Fitting a minibinder to an acidic, partly greasy face of a bacterial repressor

A protein surface that mixes carboxylates with exposed hydrophobic side chains asks two things of a binder. The charged groups need polar partners to replace the water they lose, while the greasy patches beside them need close packing. The site here, on the glycine cleavage system transcriptional repressor from Gammaproteobacteria, posed that problem across several strands, a helix and neighboring loops.

Target sequence: MNRSSARTSSDNQLLIQTLTPSPRAPLLTLAKRIAEAGCNLADARVASIGADTSLTLLATGSWDAVAKLETALTKVARDEDVRLSFYRTGPREHHSHLLPYLIEVISADRPGILVKIIDFFDRRDIVIEQLSSLRYQAMQTGADMFQAQITIGIPAATHIAALRDDFLEFCDGLNLDAIMDPVKF

Starting 70-residue minibinder: SRRRRRYALKRFVIDMQRAFRRQDIARIFEFLRELDRIGYDELRRAGIADETIRVLKREVEGFRRRHGLQ

Modelled complex:
Amino acid sequence: MNRSSARTSSDNQLLIQTLTPSPRAPLLTLAKRIAEAGCNLADARVASIGADTSLTLLATGSWDAVAKLETALTKVARDEDVRLSFYRTGPREHHSHLLPYLIEVISADRPGILVKIIDFFDRRDIVIEQLSSLRYQAMQTGADMFQAQITIGIPAATHIAALRDDFLEFCDGLNLDAIMDPVKF
Amino acid sequence: SRRRRRYALKRFVIDMQRAFRRQDIARIFEFLRELDRIGYDELRRAGIADETIRVLKREVEGFRRRHGLQ
């Protein structure tokens, strides 16, 4: 009949996204407005990408609290002179349990590394949950280097040792040095 | 096993490059001691990319020079 207030009070979700030059990122402003509207900031991603900061925030609350937040966000966009995207979204669908694995890759930098890695997992229907990469110059040589950290979700029925061997062989053929280990908590 | 050793060496190289990128001096010293025991030929046999090894050699050489090591 009634749902627990602690677990069910926030069944409406608003996804909020903005990209701004890094000194202007309105993270605190957005977090305050979410709370003031009566919503909970349930999830957040903050990342520096080039000269900009990407913010992706998930707010949860009652239908009315989310409606208040939508109105407040229109005002924040004007007052902070930033572009905000926001829309109502749903909870994540229930699917088979995925086992999180961390991939680390290094190599000399060259075009096309990321697309090849993404293709490897896409062809196998393996979800990439997070991906970050960095191009940098080695301190002594100035050599252009590439590094990536990728979290994947492996279906529990997968033969993980075989997948790892296939991935490592794939990387070896591309002169990429890589490992694939379970995520440690 | 040979497979397990190769994987451990790949992890070693990745971790060492991270220490250089972060300028983690204490970790670099630890990695240099282990690298002396392993040798670059073993890294090649483990399948570490030649370009990675060449960059690593130069980074190690520069670090040793900067810190008065030979």

All structures and outcomes described here were computed, and no affinity was measured.

In the starting model, binder helix 1 ran from the target's helical Asp165 and Asp172 across the strands bearing Ile179, Glu104 and Ile106. Binder helix 4 lay against target Met145 and the loop from Met139 to Thr141. Each design was made from the best one so far, the baseline, and compared with it.

The first design, R18S/G62K, was predicted to destabilize the complex. Binder Arg18, in helix 1, had formed a salt bridge with target Glu104, and the short serine found no steady partner. In helix 4, Lys62 packed against target Gln140, which glycine had only grazed, while binder Glu59 shifted from target Met139 toward Thr141. Either the missing charge pair or the rearrangement at the loop could have been responsible.

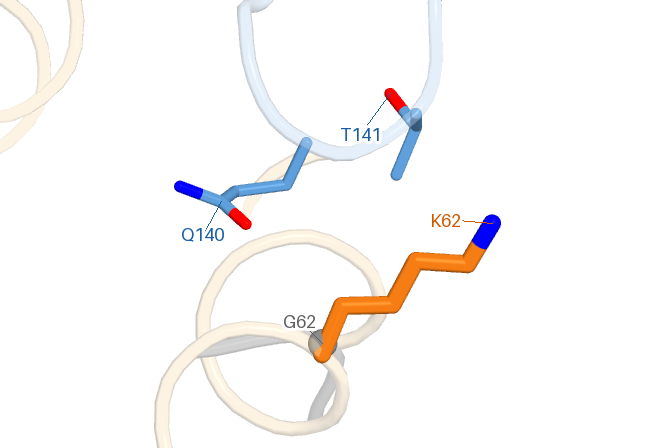
G62K near target Gln140 and Thr141, with the old side chain in gray, the new one in orange and target residues in blue. These views use one predicted model apiece and draw its polar contacts as dashes; the description keeps to bonds found in a majority of the models.

With R3K/I25A/R58V, predicted binding improved. Lys3 kept the helix 1 salt bridge to target Asp165, and position 25, in helix 2, had no steady target contact before or after. Val58 packed on target Thr141 as arginine had, suggesting that a compact side chain sufficed there. Elsewhere, binder Arg21 traded packing on target Gln147 for a hydrogen bond, and binder Arg66 reached target Met139. No single change could be credited, and all three entered the baseline.

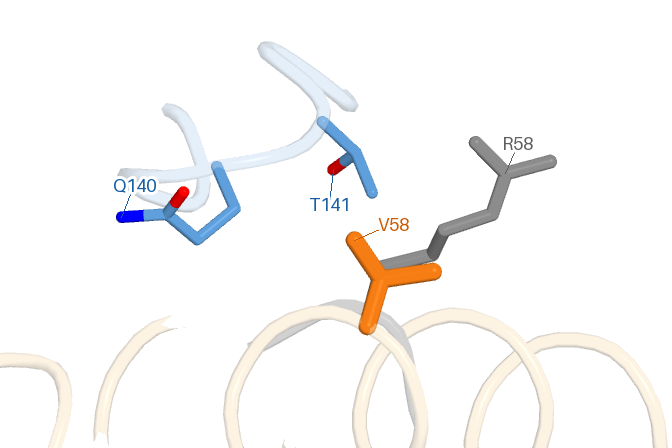
R58V beside target Gln140 and Thr141.

The predicted effect of T52R/G62S/R66N, all in helix 4, was strongly negative. Binder Thr52 had hydrogen-bonded to target Asp177. Arginine made a salt bridge there and also reached target Ile106 and Ser107, while Ser62 hydrogen-bonded to target Gln140. However, Asn66 lost the packing on target Met139, binder Ala49 left target Asn175 and Asp177, and binder Glu51 left target Ala108. The bulky arginine may have pushed its neighbors away.

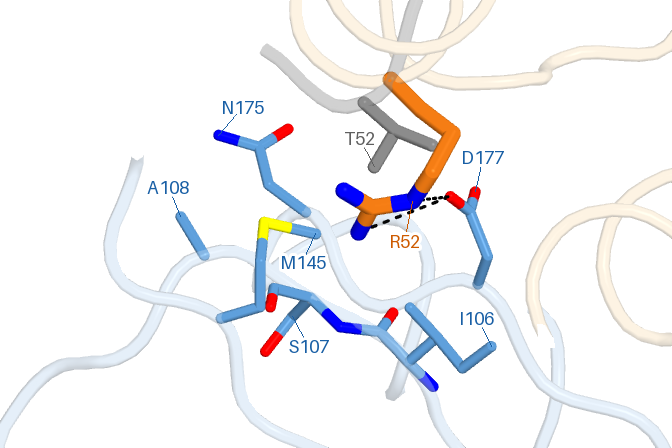
T52R among target Ile106, Ser107, Ala108, Met145, Asn175 and Asp177.

R18S/V55M left predicted binding essentially unchanged, and the baseline stood. This time Ser18 hydrogen-bonded to target Glu104, so the salt bridge appeared replaceable in this setting. In helix 4, Met55 only brushed target Thr141 and Met145, whereas valine had packed on Met145. Binder Ala49 lost its backbone hydrogen bond to target Asp177, but binder Ile14 and Thr52 gained packing on that residue, perhaps compensating.

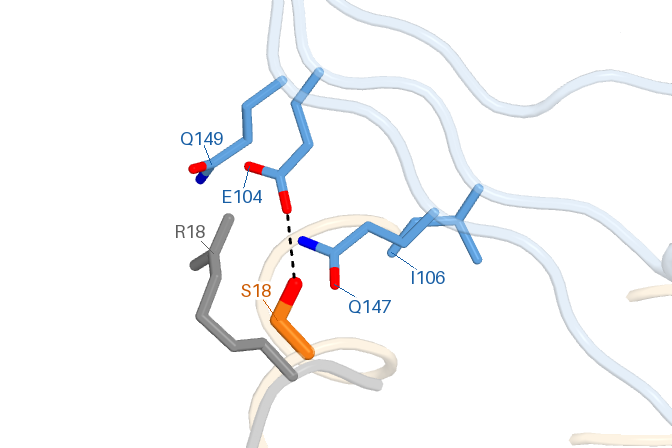
R18S with target Glu104, Ile106, Gln147 and Gln149.

R11Y/E51L was predicted to destabilize the complex severely. In the baseline, helix 1 residue Arg11 lay on target Ile179 and paired with Asp181, while helix 4 residue Glu51 packed on target Ala108. The changes removed both charges and introduced a rigid ring at position 11. The variant could not be placed on the target with confidence, so its contacts offered no explanation.

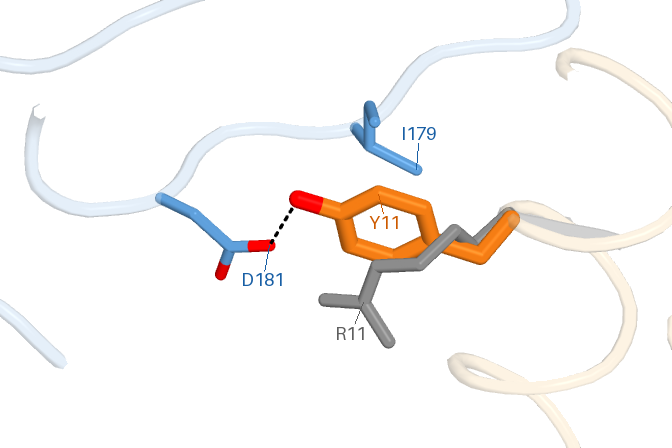
R11Y near target Ile179 and Asp181.

Y7A/E59H sharply reduced predicted binding. Binder Tyr7, in helix 1, had packed among target Arg164, Leu168, Ile179 and Asp181, hydrogen-bonding to Asp181 and the Met180 backbone. Alanine could supply neither the ring nor the hydroxyl. Histidine replaced a glutamate that had hydrogen-bonded along the backbone of the target's Met139 to Thr141 loop. With both ends of the interface altered, no reliable binding arrangement emerged.

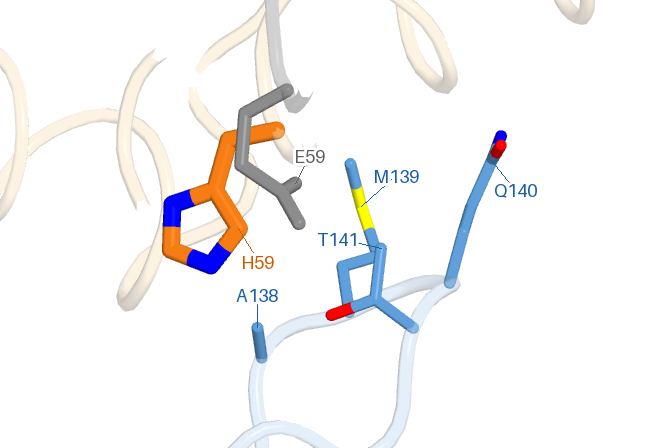
E59H at target Ala138, Met139, Gln140 and Thr141.

For K3R/Y7F/A49G, the predicted effect was also strongly negative, and the binder's placement was uncertain. Arg3 had paired with target Asp165 in the starting design, making it an unlikely culprit. Phenylalanine kept the ring at position 7 but lacked the hydroxyl for hydrogen bonding. Glycine removed the methyl group from Ala49, which had packed on target Asn175, and may have loosened that binder loop. Either loss could have mattered.

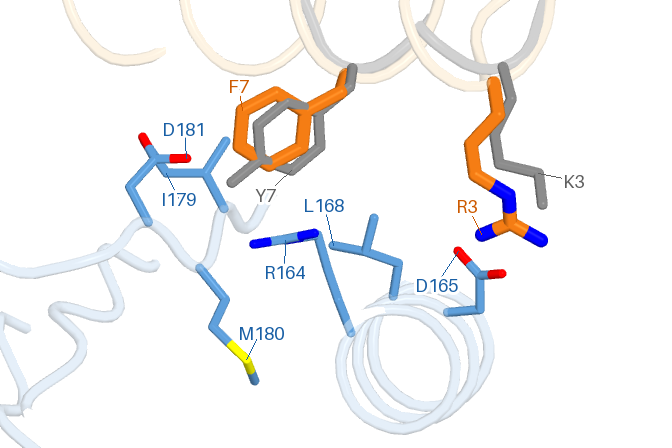
Y7F and K3R, overlaid on the baseline pose, with target Arg164, Asp165, Leu168, Ile179, Met180 and Asp181.

I48F/V55R had a neutral predicted effect and was not kept. Phe48, in the binder loop, skimmed target Asp177 much as isoleucine had. Arg55 packed on target Met145 like valine, presumably using its aliphatic stem. Binder Ala49 lost its contacts with target Asn175 and Asp177, while binder Gln17 gained a hydrogen bond to Asp177. The Ala49 contacts therefore did not appear indispensable.

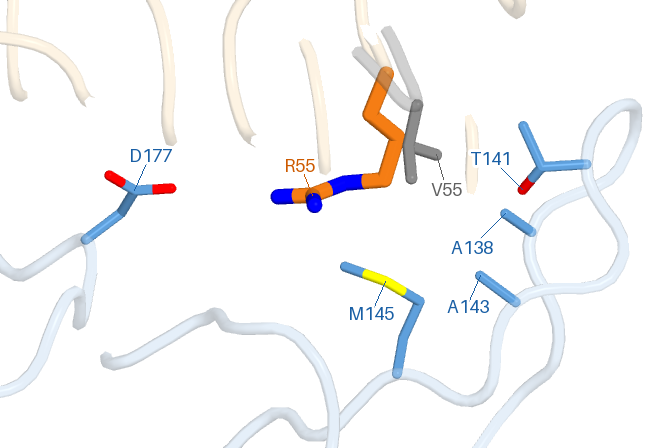
V55R with target Ala138, Thr141, Ala143, Met145 and Asp177.

Predicted binding fell with K3Q/R21P. Neutral Gln3 gave up the salt bridge to target Asp165. At the far end of helix 1, Arg21 had packed on target Leu134 and Tyr136 and hydrogen-bonded to Gln147, but proline retained only the Tyr136 contact. Proline also lacks a backbone amide hydrogen and may have disturbed the helix. New contacts between binder Arg18 and target Gln149 apparently did not make up the difference.

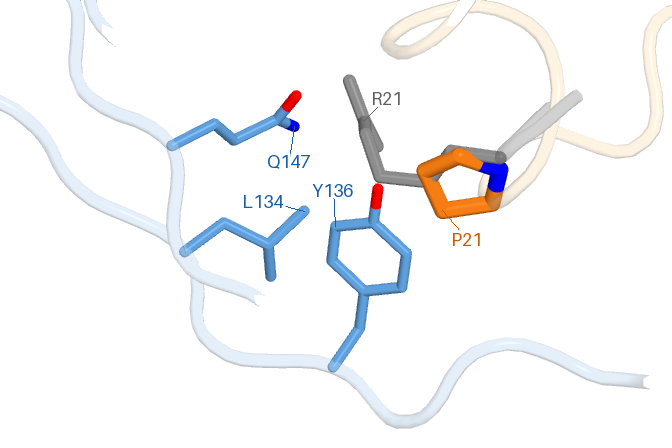
R21P facing target Leu134, Tyr136 and Gln147.

L9D/E59Q was predicted to stabilize the complex and became the baseline. Position 9, in helix 1, made no steady target contact as either residue. Gln59 touched target Ala138, Met139 and Gln140 only lightly, where glutamate had packed and hydrogen-bonded. Binder Val58 gained packing on target Gln140, while binder Arg21 and Arg66 lost some contacts. These shifts did not explain the gain, although removing a negative charge near an acidic surface might have helped.

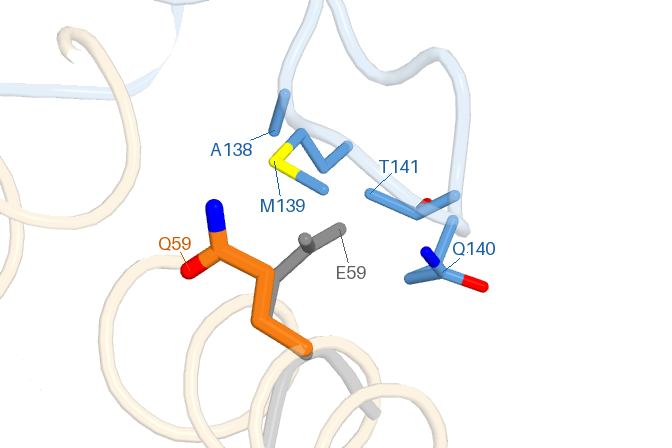
E59Q alongside target Ala138, Met139, Gln140 and Thr141.

A large drop in predicted binding came with R21H/A49I. His21 packed on target Leu134 and Tyr136, whereas arginine had packed on Tyr136 and Gln147. Ile49 kept the contact with target Asn175 and the backbone hydrogen bond to Asp177, and added packing on Asp177. Such modest differences did not account for the drop. Losing arginine's reach and charge, or crowding the binder loop with a branched residue, were both plausible costs.

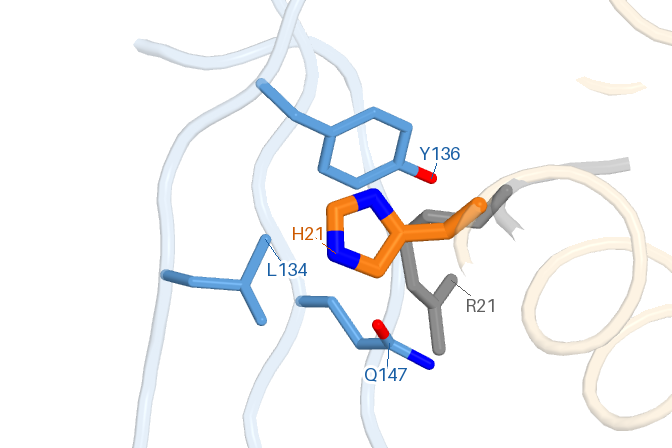
R21H with target Leu134, Tyr136 and Gln147.

Q17M/A26P had a positive predicted effect, and both changes were carried forward. In helix 1, Met17 packed on target Ile106 as glutamine had, but offered a nonpolar side chain that should suit isoleucine better. Position 26 remained without steady target contact, though proline could have stiffened the beginning of helix 2. Binder Arg66 also gained a hydrogen bond to target Gln140. The separate contributions were unresolved.

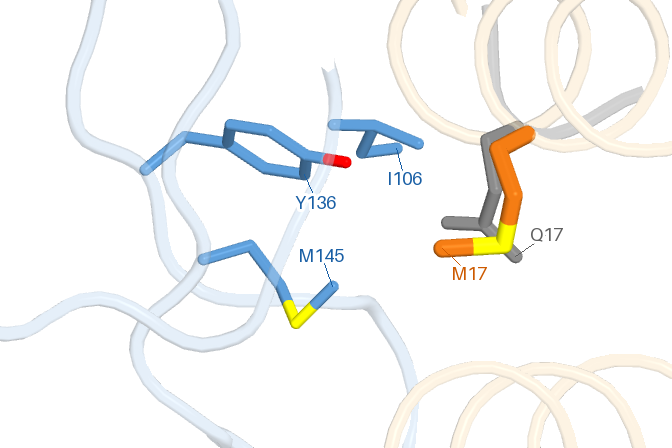
Q17M near target Ile106, Tyr136 and Met145.

Y7T/Q59I reduced predicted binding. Thr7 merely grazed target Ile179, giving up tyrosine's broad packing and its hydrogen bonds. Threonine has a hydroxyl too, but probably held it too close to the helix to reach the same partners. In this baseline, Gln59 had hydrogen-bonded to the backbone of target Met139, which isoleucine's side chain could not do. Binder Val58 also slipped off target Gln140.

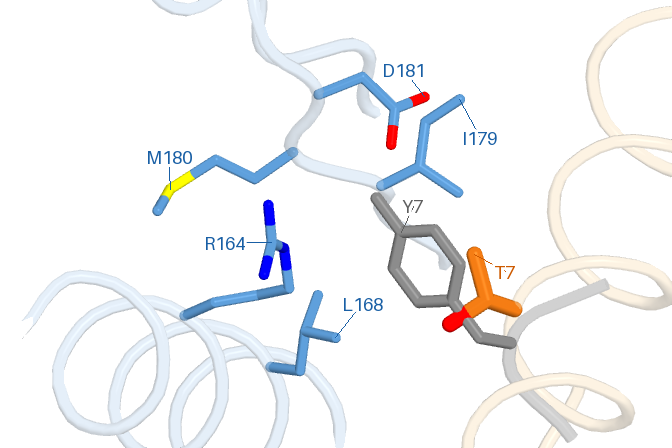
Y7T with target Arg164, Leu168, Ile179, Met180 and Asp181.

R11T/G62Y made little difference to predicted binding, so the baseline was retained. Thr11 still packed on target Ile179 but lost the salt bridge to Asp181. Tyr62 packed on target Gln140, while binder Val58 and Arg66 lost their contacts with it. The salt bridge seemed dispensable, unless the new ring had offset its loss.

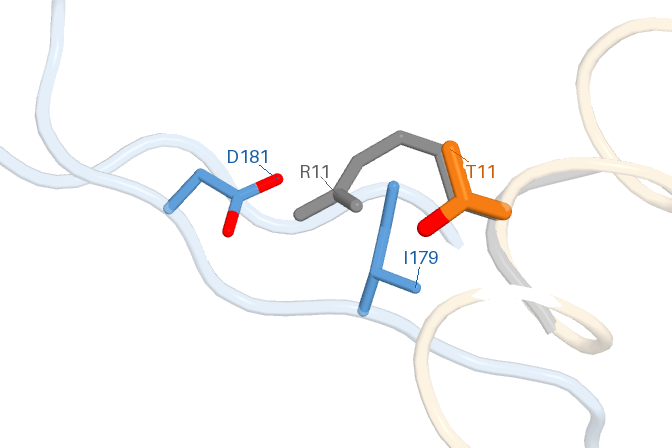
R11T beside target Ile179 and Asp181.

Predicted binding was likewise unchanged by R54E/V58A, which was set aside. Position 54, in helix 4, had no steady target contact with either charge. Ala58 barely reached target Gln140 and Thr141, where valine had packed, and binder Arg66 lost its hydrogen bond to Gln140. This edge of the interface appeared forgiving.

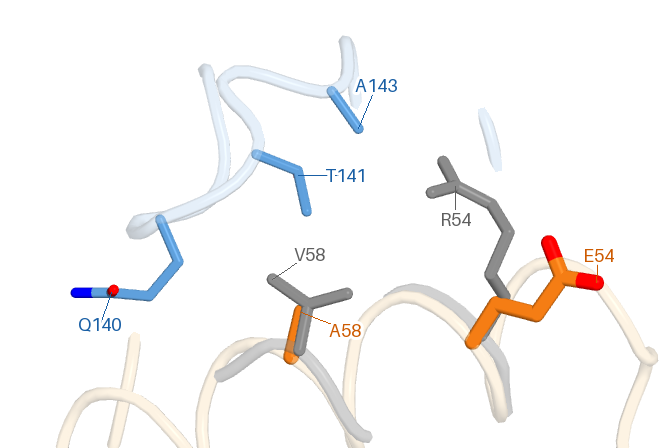
V58A and R54E with target Gln140, Thr141 and Ala143.

R11H/G62N was predicted neither to stabilize nor to destabilize the complex appreciably, and was not adopted. His11 preserved the packing on target Ile179 and replaced the Asp181 salt bridge with a hydrogen bond. Asn62 hydrogen-bonded to the backbone of target Gln140, while binder Val58 lost its packing there and binder Arg21 paired with target Glu104. The exchanges seemed to balance out.

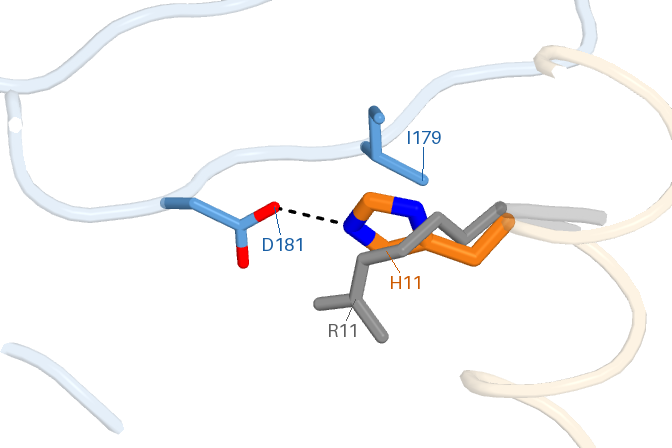
R11H next to target Ile179 and Asp181.

The best design overall was the one produced by Q17M/A26P, carrying R3K/L9D/Q17M/I25A/A26P/R58V/E59Q relative to the start. Its modelled interface was confident, and its predicted binding was greatly improved over the starting design.

Final sequence: SRKRRRYADKRFVIDMMRAFRRQDAPRIFEFLRELDRIGYDELRRAGIADETIRVLKVQVEGFRRRHGLQ

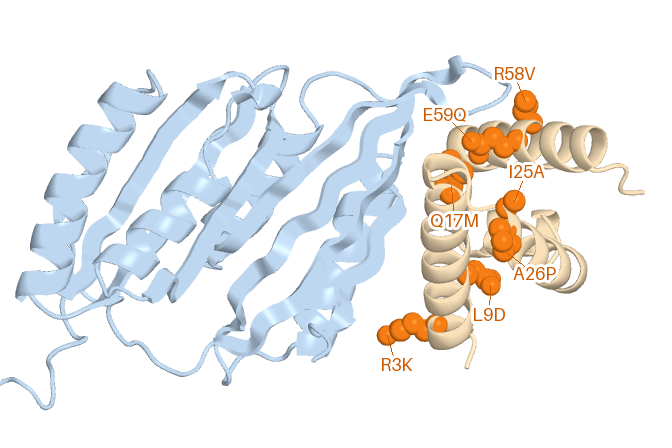
The final complex, with the target in pale blue, the binder in pale orange and side chains that differ from the start as orange spheres.

The predictions favored a binder whose helix 1 matched the target's alternating chemistry. Tyr7 supplied a ring for target Leu168 and Ile179 and a hydroxyl for the polar groups beside them. Every design replacing it fared worse, as did those replacing Arg21 near target Tyr136 and Gln147, though always alongside other changes. The best design placed binder Lys3, Lys10, Arg11 and Arg18 opposite target Asp165, Asp172, Asp181 and Glu104, respectively, with the latter two binder positions tolerating some smaller polar residues. Nonpolar Ile14 and Met17 covered target Ile179 and Ile106.

On the binder's other flank, the predictions favored small Ala49 and Thr52 near target Asp177 and a neutral, polar Gln59 against the Met139 loop. Positions 55 and 58 accepted varied side chains, and none of the designs filling out position 62 brought a predicted gain. The choices to avoid, with the caution that none was tested alone, were losing tyrosine's ring or hydroxyl at 7, shortening Arg21, putting glycine or isoleucine at 49 or arginine at 52, and combining tyrosine at 11 with leucine at 51.